The starting design is an 88-residue minibinder that lies against a YpoC-like domain-containing protein from Macrococcus. Its third helix runs along the target's helices and makes most of the contacts, while its second helix reaches a target loop.

Target sequence: MQAEEWFSMKETELDKLADSKHLHQEEGVQLIAEYRIALLEMMFEINDRRTVNLSELSELEYKPLNVVERVDYFSQNKFHFMRYQQMKTMRQELKKLKAVMEIRKKRKI

Starting design: GPEEDEAETQRLLKKREEIAKAIKKTDDLREKFELIIEYLSILVSLLKLAGNDEEAEAVLFFKFAFAREASLILADREIEREKNGGNN

Backbone model:
């Protein structure tokens, strides 16, 4: 499954749970945990790192501003609606950062 | 205690003033955005020290929204720079 399709499918499920105020329940918390892992894997992959290591966040070349505090916020096991919204926001930033990374790689050739 | 809180408040007020000056002097957009984010973090801390937790939370979410928009602006500038053959 392509990464874009995976995120789109999970957001559809999570958005339904958010709209019905069920994100705090087991299914919602589990889906949020899966989304978080995938989001972090995307960020590290953009930076050519195979393993997610949160101590490396501040060292990444392609990263959102305020990334450490924002990741700390949505990594809490609470505020499930808000932390999910923060993760969706960061996914959009990562899509743009991936485009920046790809453009820079072409330029080095 | 209250004495430590007042000392921390004075330290943060001084730091905020220093950051405001640095923002005015900074020519690099990324560095300027990072300083603005730090300024907002200090405001959150000052509001918490003053017991204004609801206002602190509002400023925290504004900070996150600013960081998002600033990140998008920086990425868009880099993409546009590449379309123009790398000229700044």
């Amino acid at each position: 499954m392509q990464a874009e399709e995976w995120f789109s499918m999970k957001e559809t499920e999570l958005d339904k749970l958010a709209d019905s105020k069920h994100l705090h329940q087991e299914e919602g918390v589990q889906l949020i945990a899966e989304y978080r892992i995938a989001l972090l894997e995307m960020m590290f992959e953009i930076n050519d790192r195979r393993t997610v290591n949160l101590s490396e966040l501040s060292e990444l070349e392609y990263k959102p501003l305020n990334v450490v505090e924002r990741v700390d916020y949505f990594s809490q096991n609470k505020f499930h609606f808000m932390r999910y919204q923060q993760m969706k926001t960061m996914r959009q930033e990562l899509k743009k950062l991936k485009a920046v990374m790809e453009i820079r790689k072409k330029r080095k050739i | 205690g209250p004495e430590e809180d007042e000392a921390e408040t004075q330290r943060l007020l001084k730091k905020r003033e220093e950051i405001a000056k640095a923002i005015k002097k900074t020519d690099d957009l990324r560095e300027k955005f990072e300083l603005i984010i730090e300024y907002l973090s200090i405001l959150v801390s000052l509001l918490k020290l003053a017991g204004n937790d609801e206002e602190a939370e509002a400023v925290l979410f504004f900070k996150f929204a600013f960081a998002r928009e600033a990140s998008l602006i920086l990425a868009d500038r880099e993409i546009e720079r590449e379309k123009n053959g790398g000229n700044n």

All structures and outcomes here come from computer predictions, not from measurements.

Round 1 makes the edit E82R in the third helix, where the binder's Glu82 rests on the target's Ile103 and forms a salt bridge with its Arg107. With E82R in place, predicted binding stays about level. The arginine lies against both target residues, bringing like charges together, so the original salt bridge seems to matter little. The edit is not kept.

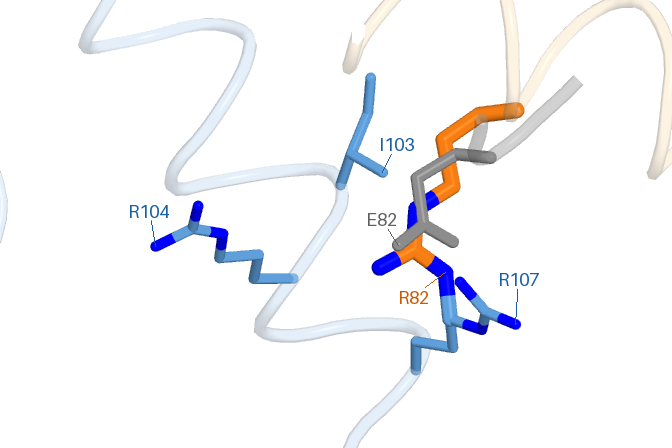
E82R beside the target's Ile103, Arg104 and Arg107, with the old side chain gray, the new one orange and target residues blue. Throughout, dashed lines are the polar contacts of just the one model drawn; the description keeps to bonds found in a majority of the models.

Round 2 combines F61M with E82Y. The binder's Phe61 packs against the target's Tyr73 and Met82, and its Glu82 touches Ile103 and Arg107 as before. Engineered into the starting design, the pair is predicted to tighten binding. Methionine keeps both of the phenylalanine's partners, while tyrosine stays on Ile103 without the salt bridge. A flexible chain or a broad ring may fit these greasy surfaces better, but neither edit can be credited alone. Both are carried forward as the working design.

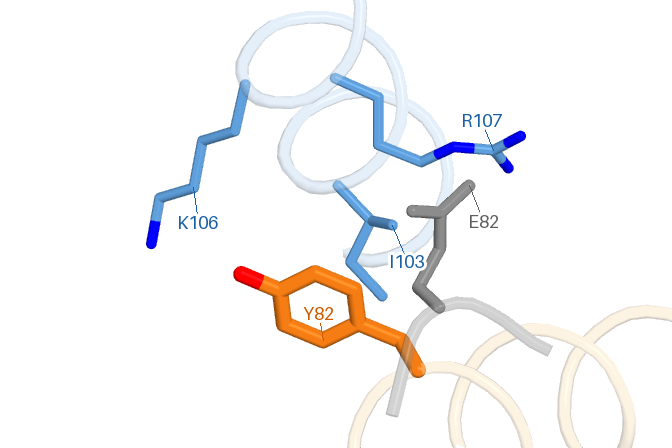
E82Y with the target's Ile103, Lys106 and Arg107.

Round 3 brings F64A and A70V. In the middle of the third helix, the binder's Phe64 sits among the target's Glu69, Arg70, Tyr73 and Gln86, while its Ala70 only grazes the target's Leu65. Carrying these edits, the modelled complex appears far less stable than the working design. No reliable binding arrangement emerges, so there are no new contacts to read. Losing the large ring is a plausible cause, though the valine may contribute.

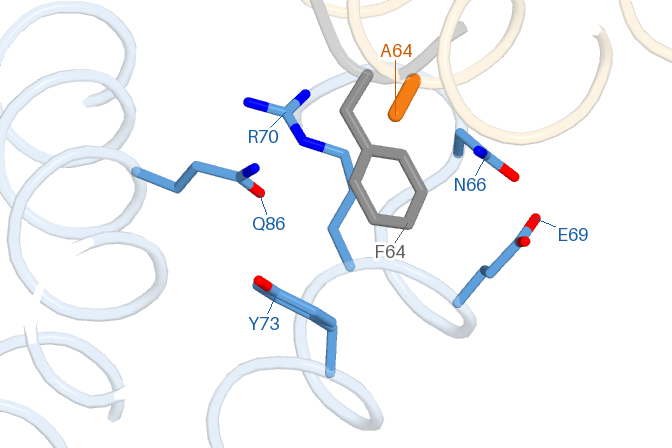
F64A with the target's Asn66, Glu69, Arg70, Tyr73 and Gln86.

Round 4 pairs I37Y with R68Q. Ile37, on the binder's second helix, touches Leu65 and Asn66 in the target loop, and the binder's Arg68 lies across the target's Thr89 and Glu93. With these edits, the binder is predicted to rank far below the working design. The tyrosine keeps Asn66 and hydrogen bonds to the target's Glu69, but leaves Leu65, as does the binder's Ala67. Glutamine keeps the arginine's partners. A looser grip on the loop, or the loss of positive charge near Glu93, could be responsible.

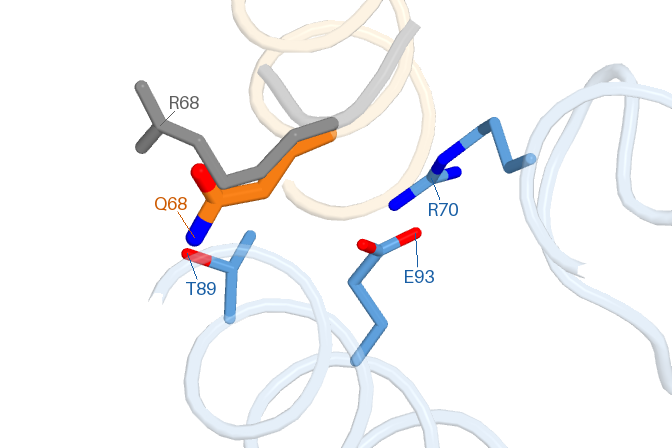
R68Q with the target's Arg70, Thr89 and Glu93.

Round 5 introduces S41M and A67I. The binder's Ser41, on the second helix, scarcely reaches the target's Glu69, and its Ala67 sits against the target's Leu65. When both edits enter the working design, predicted binding is greatly weakened. The methionine meets Glu69, the isoleucine trades Leu65 for the target's Arg70, and the binder's Arg30 finds the loop. However, the binder's Met61 loses the target's Tyr73, and its Phe64 loses Glu69 and Arg70. The added bulk probably pushes the helix out of its seat.

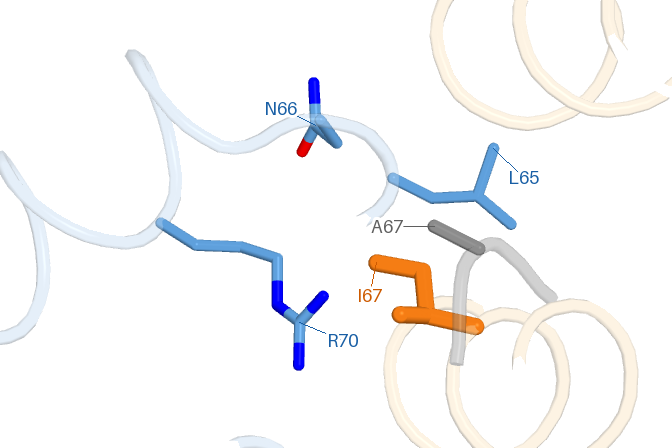
A67I with the target's Leu65, Asn66 and Arg70.

Round 6 tries M61K alone, replacing the binder methionine that rests on the target's Tyr73 and Met82. With M61K in place, predicted binding falls sharply. The lysine leaves Tyr73 and only brushes Met82. Although similar to methionine in length, it ends in a charge that prefers water, which likely makes it a poor partner for this hydrophobic patch.

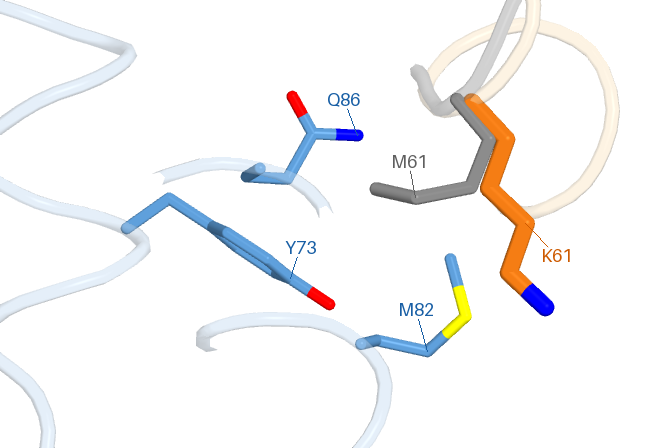
M61K with the target's Tyr73, Met82 and Gln86.

Round 7 makes S71H. The binder's Ser71 hydrogen bonds to the backbone of the target's Leu65 and to its Glu93, linking loop and helix. Engineered into the working design, the edit loosens binding in the prediction. Histidine keeps the Glu93 bond and adds packing on the target's Pro64, Leu65 and Leu97, but gives up the backbone bond. The extra packing apparently does not make up for that loss, or for fitting a ring into a small space.

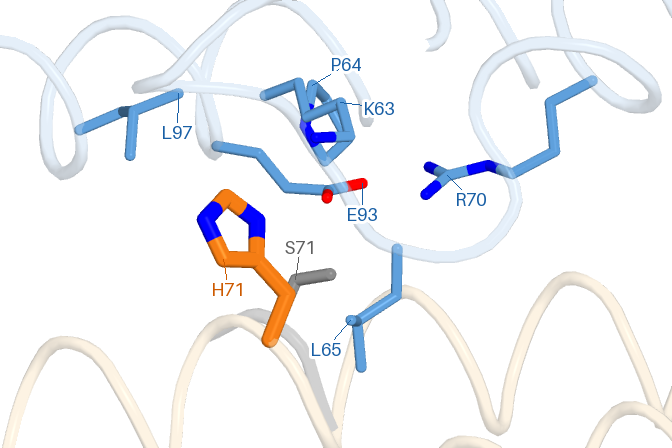
S71H with the target's Pro64, Leu65, Glu93 and Leu97.

Round 8 joins S71Q with E78Q. Besides the doubly bonded Ser71, this changes the binder's Glu78, which touches the target's Val100 and forms a salt bridge with its Arg104. Carrying both edits, the computed complex appears much less stable than the working design. Gln71 reaches the target's Pro64 and Leu97 and keeps the Leu65 backbone bond, but no longer hydrogen bonds to Glu93. Gln78 stays on Val100 without the salt bridge. Each edit removes a polar link, and either could account for the drop.

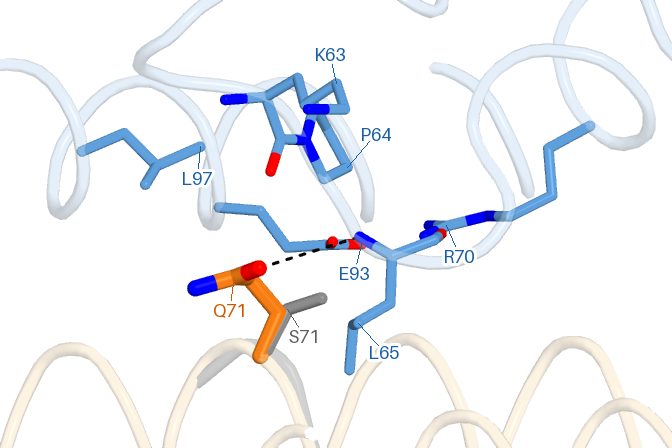
S71Q with the target's Pro64, Leu65, Glu93 and Leu97.

Round 9 tests A70T and L74K, both facing the target's Leu65, which the binder's Ala70 skims and its Leu74 packs against. With this pair, the binder is expected to rank well below the working design. Threonine now contacts Leu65, but lysine finds no lasting partner. Farther off, the binder's Glu57 gains a hydrogen bond to the target's Tyr73, and its Glu78 slips off Val100. More polar surroundings probably suit the target's leucine poorly, though the two edits cannot be separated.

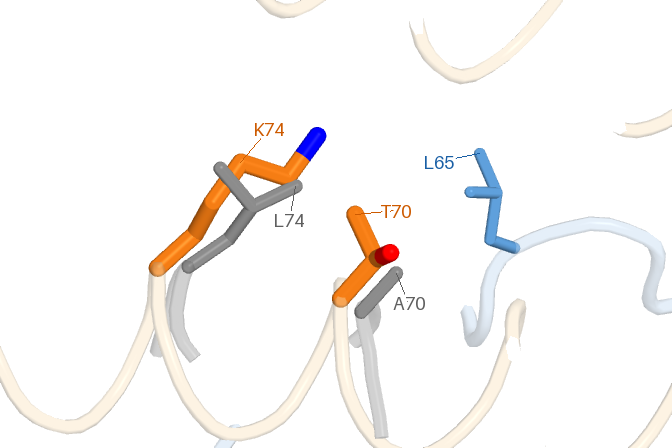
A70T and L74K with the target's Leu65.

Round 10 makes F64Y, adding a hydroxyl to the binder ring that sits among the target's Glu69, Arg70, Tyr73 and Gln86. When F64Y is introduced into the working design, predicted binding is weakened. Tyrosine keeps all those neighbors and even hydrogen bonds to Glu69, so the contacts do not explain the result. Perhaps shielding the hydroxyl from water costs more than its bond returns.

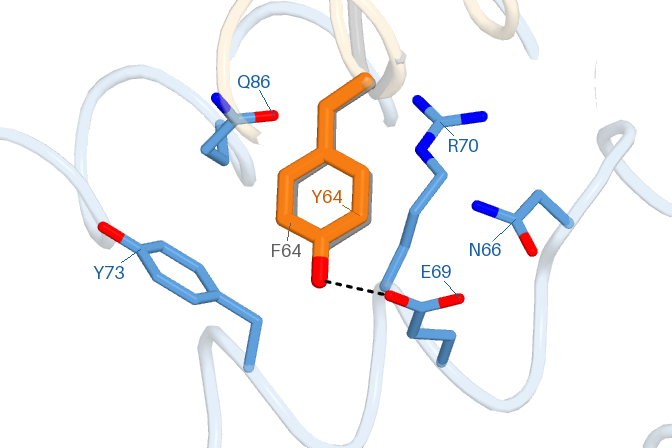
F64Y with the target's Glu69, Arg70, Tyr73 and Gln86.

Round 11 combines F64M and R68L, replacing that same ring and the binder arginine that lies over the target's Thr89 and Glu93. With both in place, predicted binding falls steeply. Met64 misses the target's Glu69, and the binder's Met61 loses the target's Met82. Leucine keeps the arginine's neighbors but offers Glu93 no opposite charge. Hydrophobic character alone seems insufficient here, with ring shape, charge or both also mattering.

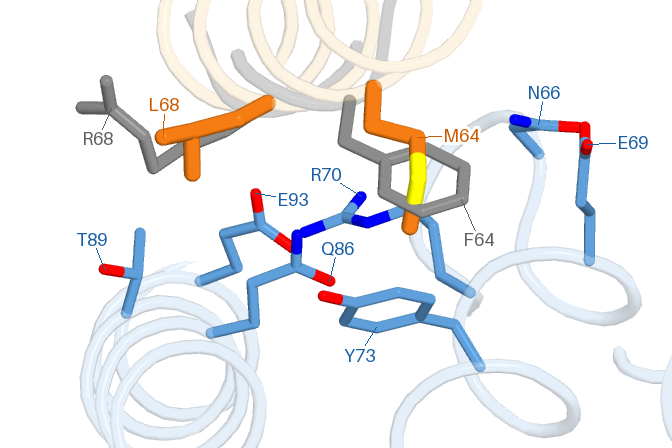
F64M and R68L with the target's Glu69, Arg70, Tyr73, Gln86, Thr89 and Glu93.

Round 12 applies F64A and R68T to the same binder residues, the ring by the target's Tyr73 and the arginine by its Glu93. Engineered into the working design, these edits are predicted to loosen binding greatly. Threonine retains the arginine's contacts and hydrogen bonds to the target's Arg70 and Glu93, but alanine keeps only a faint touch on Gln86. The new bonds likely cannot offset the emptied ring site and the missing charge.

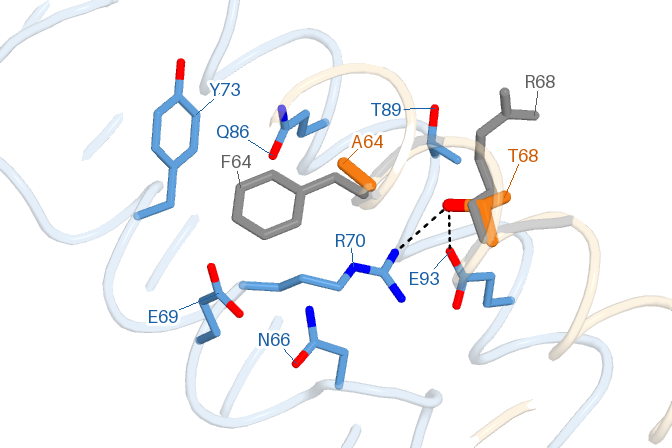
R68T and F64A with the target's Glu69, Arg70, Tyr73, Gln86, Thr89 and Glu93.

Round 13 makes I37V and A75K. The binder's Ile37 touches the target's Leu65 and Asn66, and its Ala75 lies against the target's Lys96. Carrying the two edits, the modelled complex appears far less stable than the working design. The binder cannot be placed with confidence, so any explanation is tentative. A long, positive lysine could crowd and repel Lys96, while the shorter valine could weaken the hold on the loop.

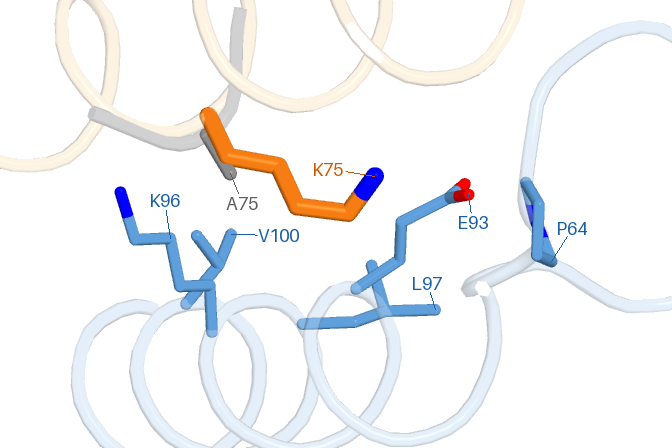
A75K with the target's Glu93, Lys96, Leu97 and Val100.

Round 14 tries M61E on the binder methionine that contacts the target's Tyr73 and Met82. With M61E, the binder is predicted to rank below the working design. Glutamate makes no persistent contact with the target. Since phenylalanine and methionine both engage this patch, while lysine and glutamate both pull away, it seems to disfavor charge of either sign.

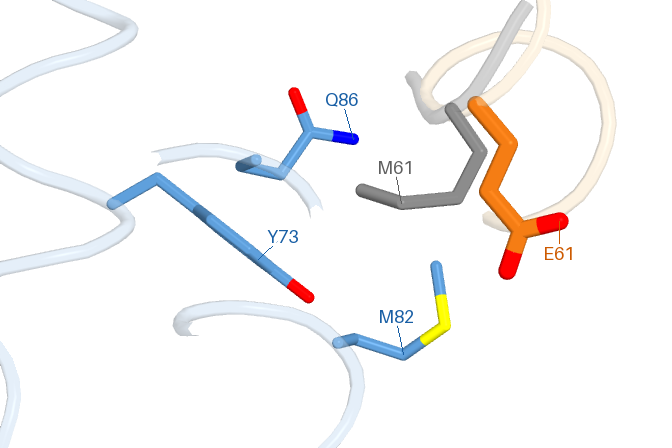
M61E with the target's Tyr73, Met82 and Gln86.

Round 15 pairs L72F with I79T. The binder's Leu72 rests on the target's Glu93 and Lys96, and its Ile79 covers the target's Val100 and Ile103. When these edits are introduced into the working design, predicted binding is much weakened. Phenylalanine keeps the leucine's partners and adds the target's Gln92, while threonine loses Val100. The smaller, more polar threonine probably covers that hydrophobic surface poorly, although the ring may also be too bulky.

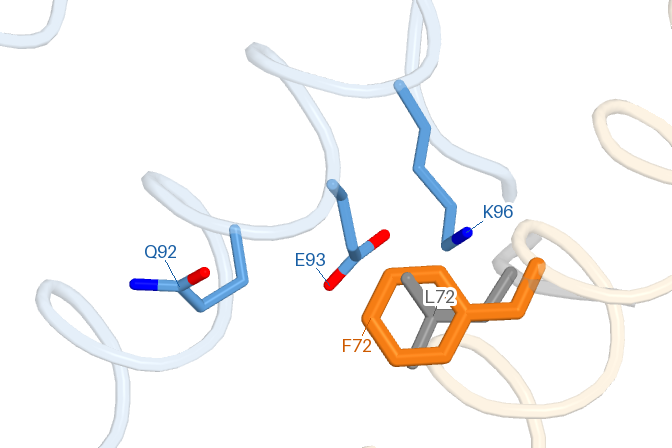
L72F with the target's Gln92, Glu93 and Lys96.

Round 16 makes S71T, at the binder serine that hydrogen bonds to the target's Leu65 backbone and Glu93. With S71T in place, predicted binding rises. Threonine keeps both bonds and adds packing on the target's Pro64 and Leu97, while the binder's Ala67 gains the target's Arg70. Histidine and glutamine also reach Pro64 and Leu97, but each sacrifices a bond. Threonine's extra methyl group likely fills the space without displacing the hydroxyl, and the edit is kept.

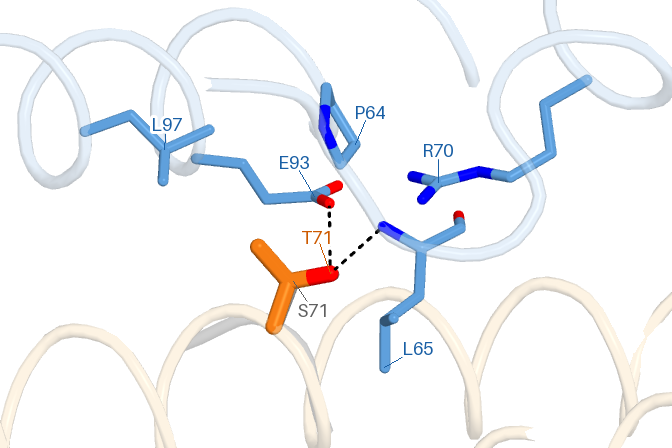
S71T with the target's Pro64, Leu65, Arg70, Glu93 and Leu97.

The best design overall carries F61M, S71T and E82Y. It is predicted to bind far better than the starting design, with a confidently modelled interface.

Final design: GPEEDEAETQRLLKKREEIAKAIKKTDDLREKFELIIEYLSILVSLLKLAGNDEEAEAVLMFKFAFAREATLILADREIERYKNGGNN

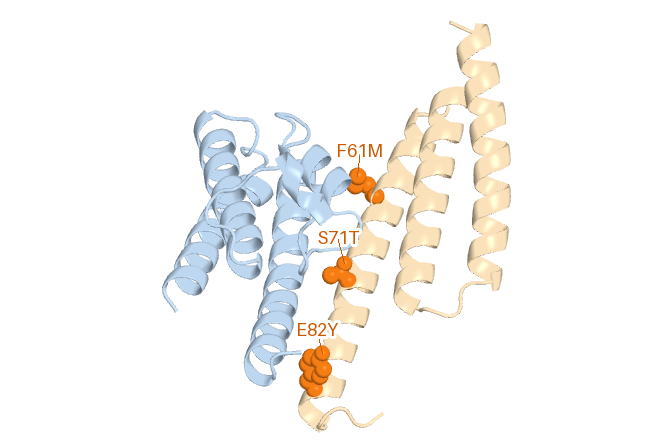
The whole final complex, with the target pale blue, the binder pale orange and the side chains that differ from the start as orange spheres.

Against this target, the predictions favor a long helix with closely fitted side chains. The clearest preferences come from single edits. Binder position 61 wants an uncharged, hydrophobic residue such as methionine against the target's Tyr73 and Met82. Position 64 favors phenylalanine, even over tyrosine. Position 71 favors threonine, which bonds to both the target's Leu65 backbone and Glu93 while touching its Pro64 and Leu97. Position 82 is more tolerant, accepting either charge, and holds tyrosine against the target's Ile103 in the best design.

Paired edits suggest, less firmly, keeping the binder's Ile37 and Leu74 by the target loop, Ile79 on the target's Val100 and Ile103, and small residues at positions 67 and 75. They also support keeping the binder's Arg68 near the target's Glu93, and its Glu78 paired with the target's Arg104. The predictions disfavor charges on hydrophobic patches, bulk where the helix sits close, and new contacts bought at the expense of existing packing or hydrogen bonds.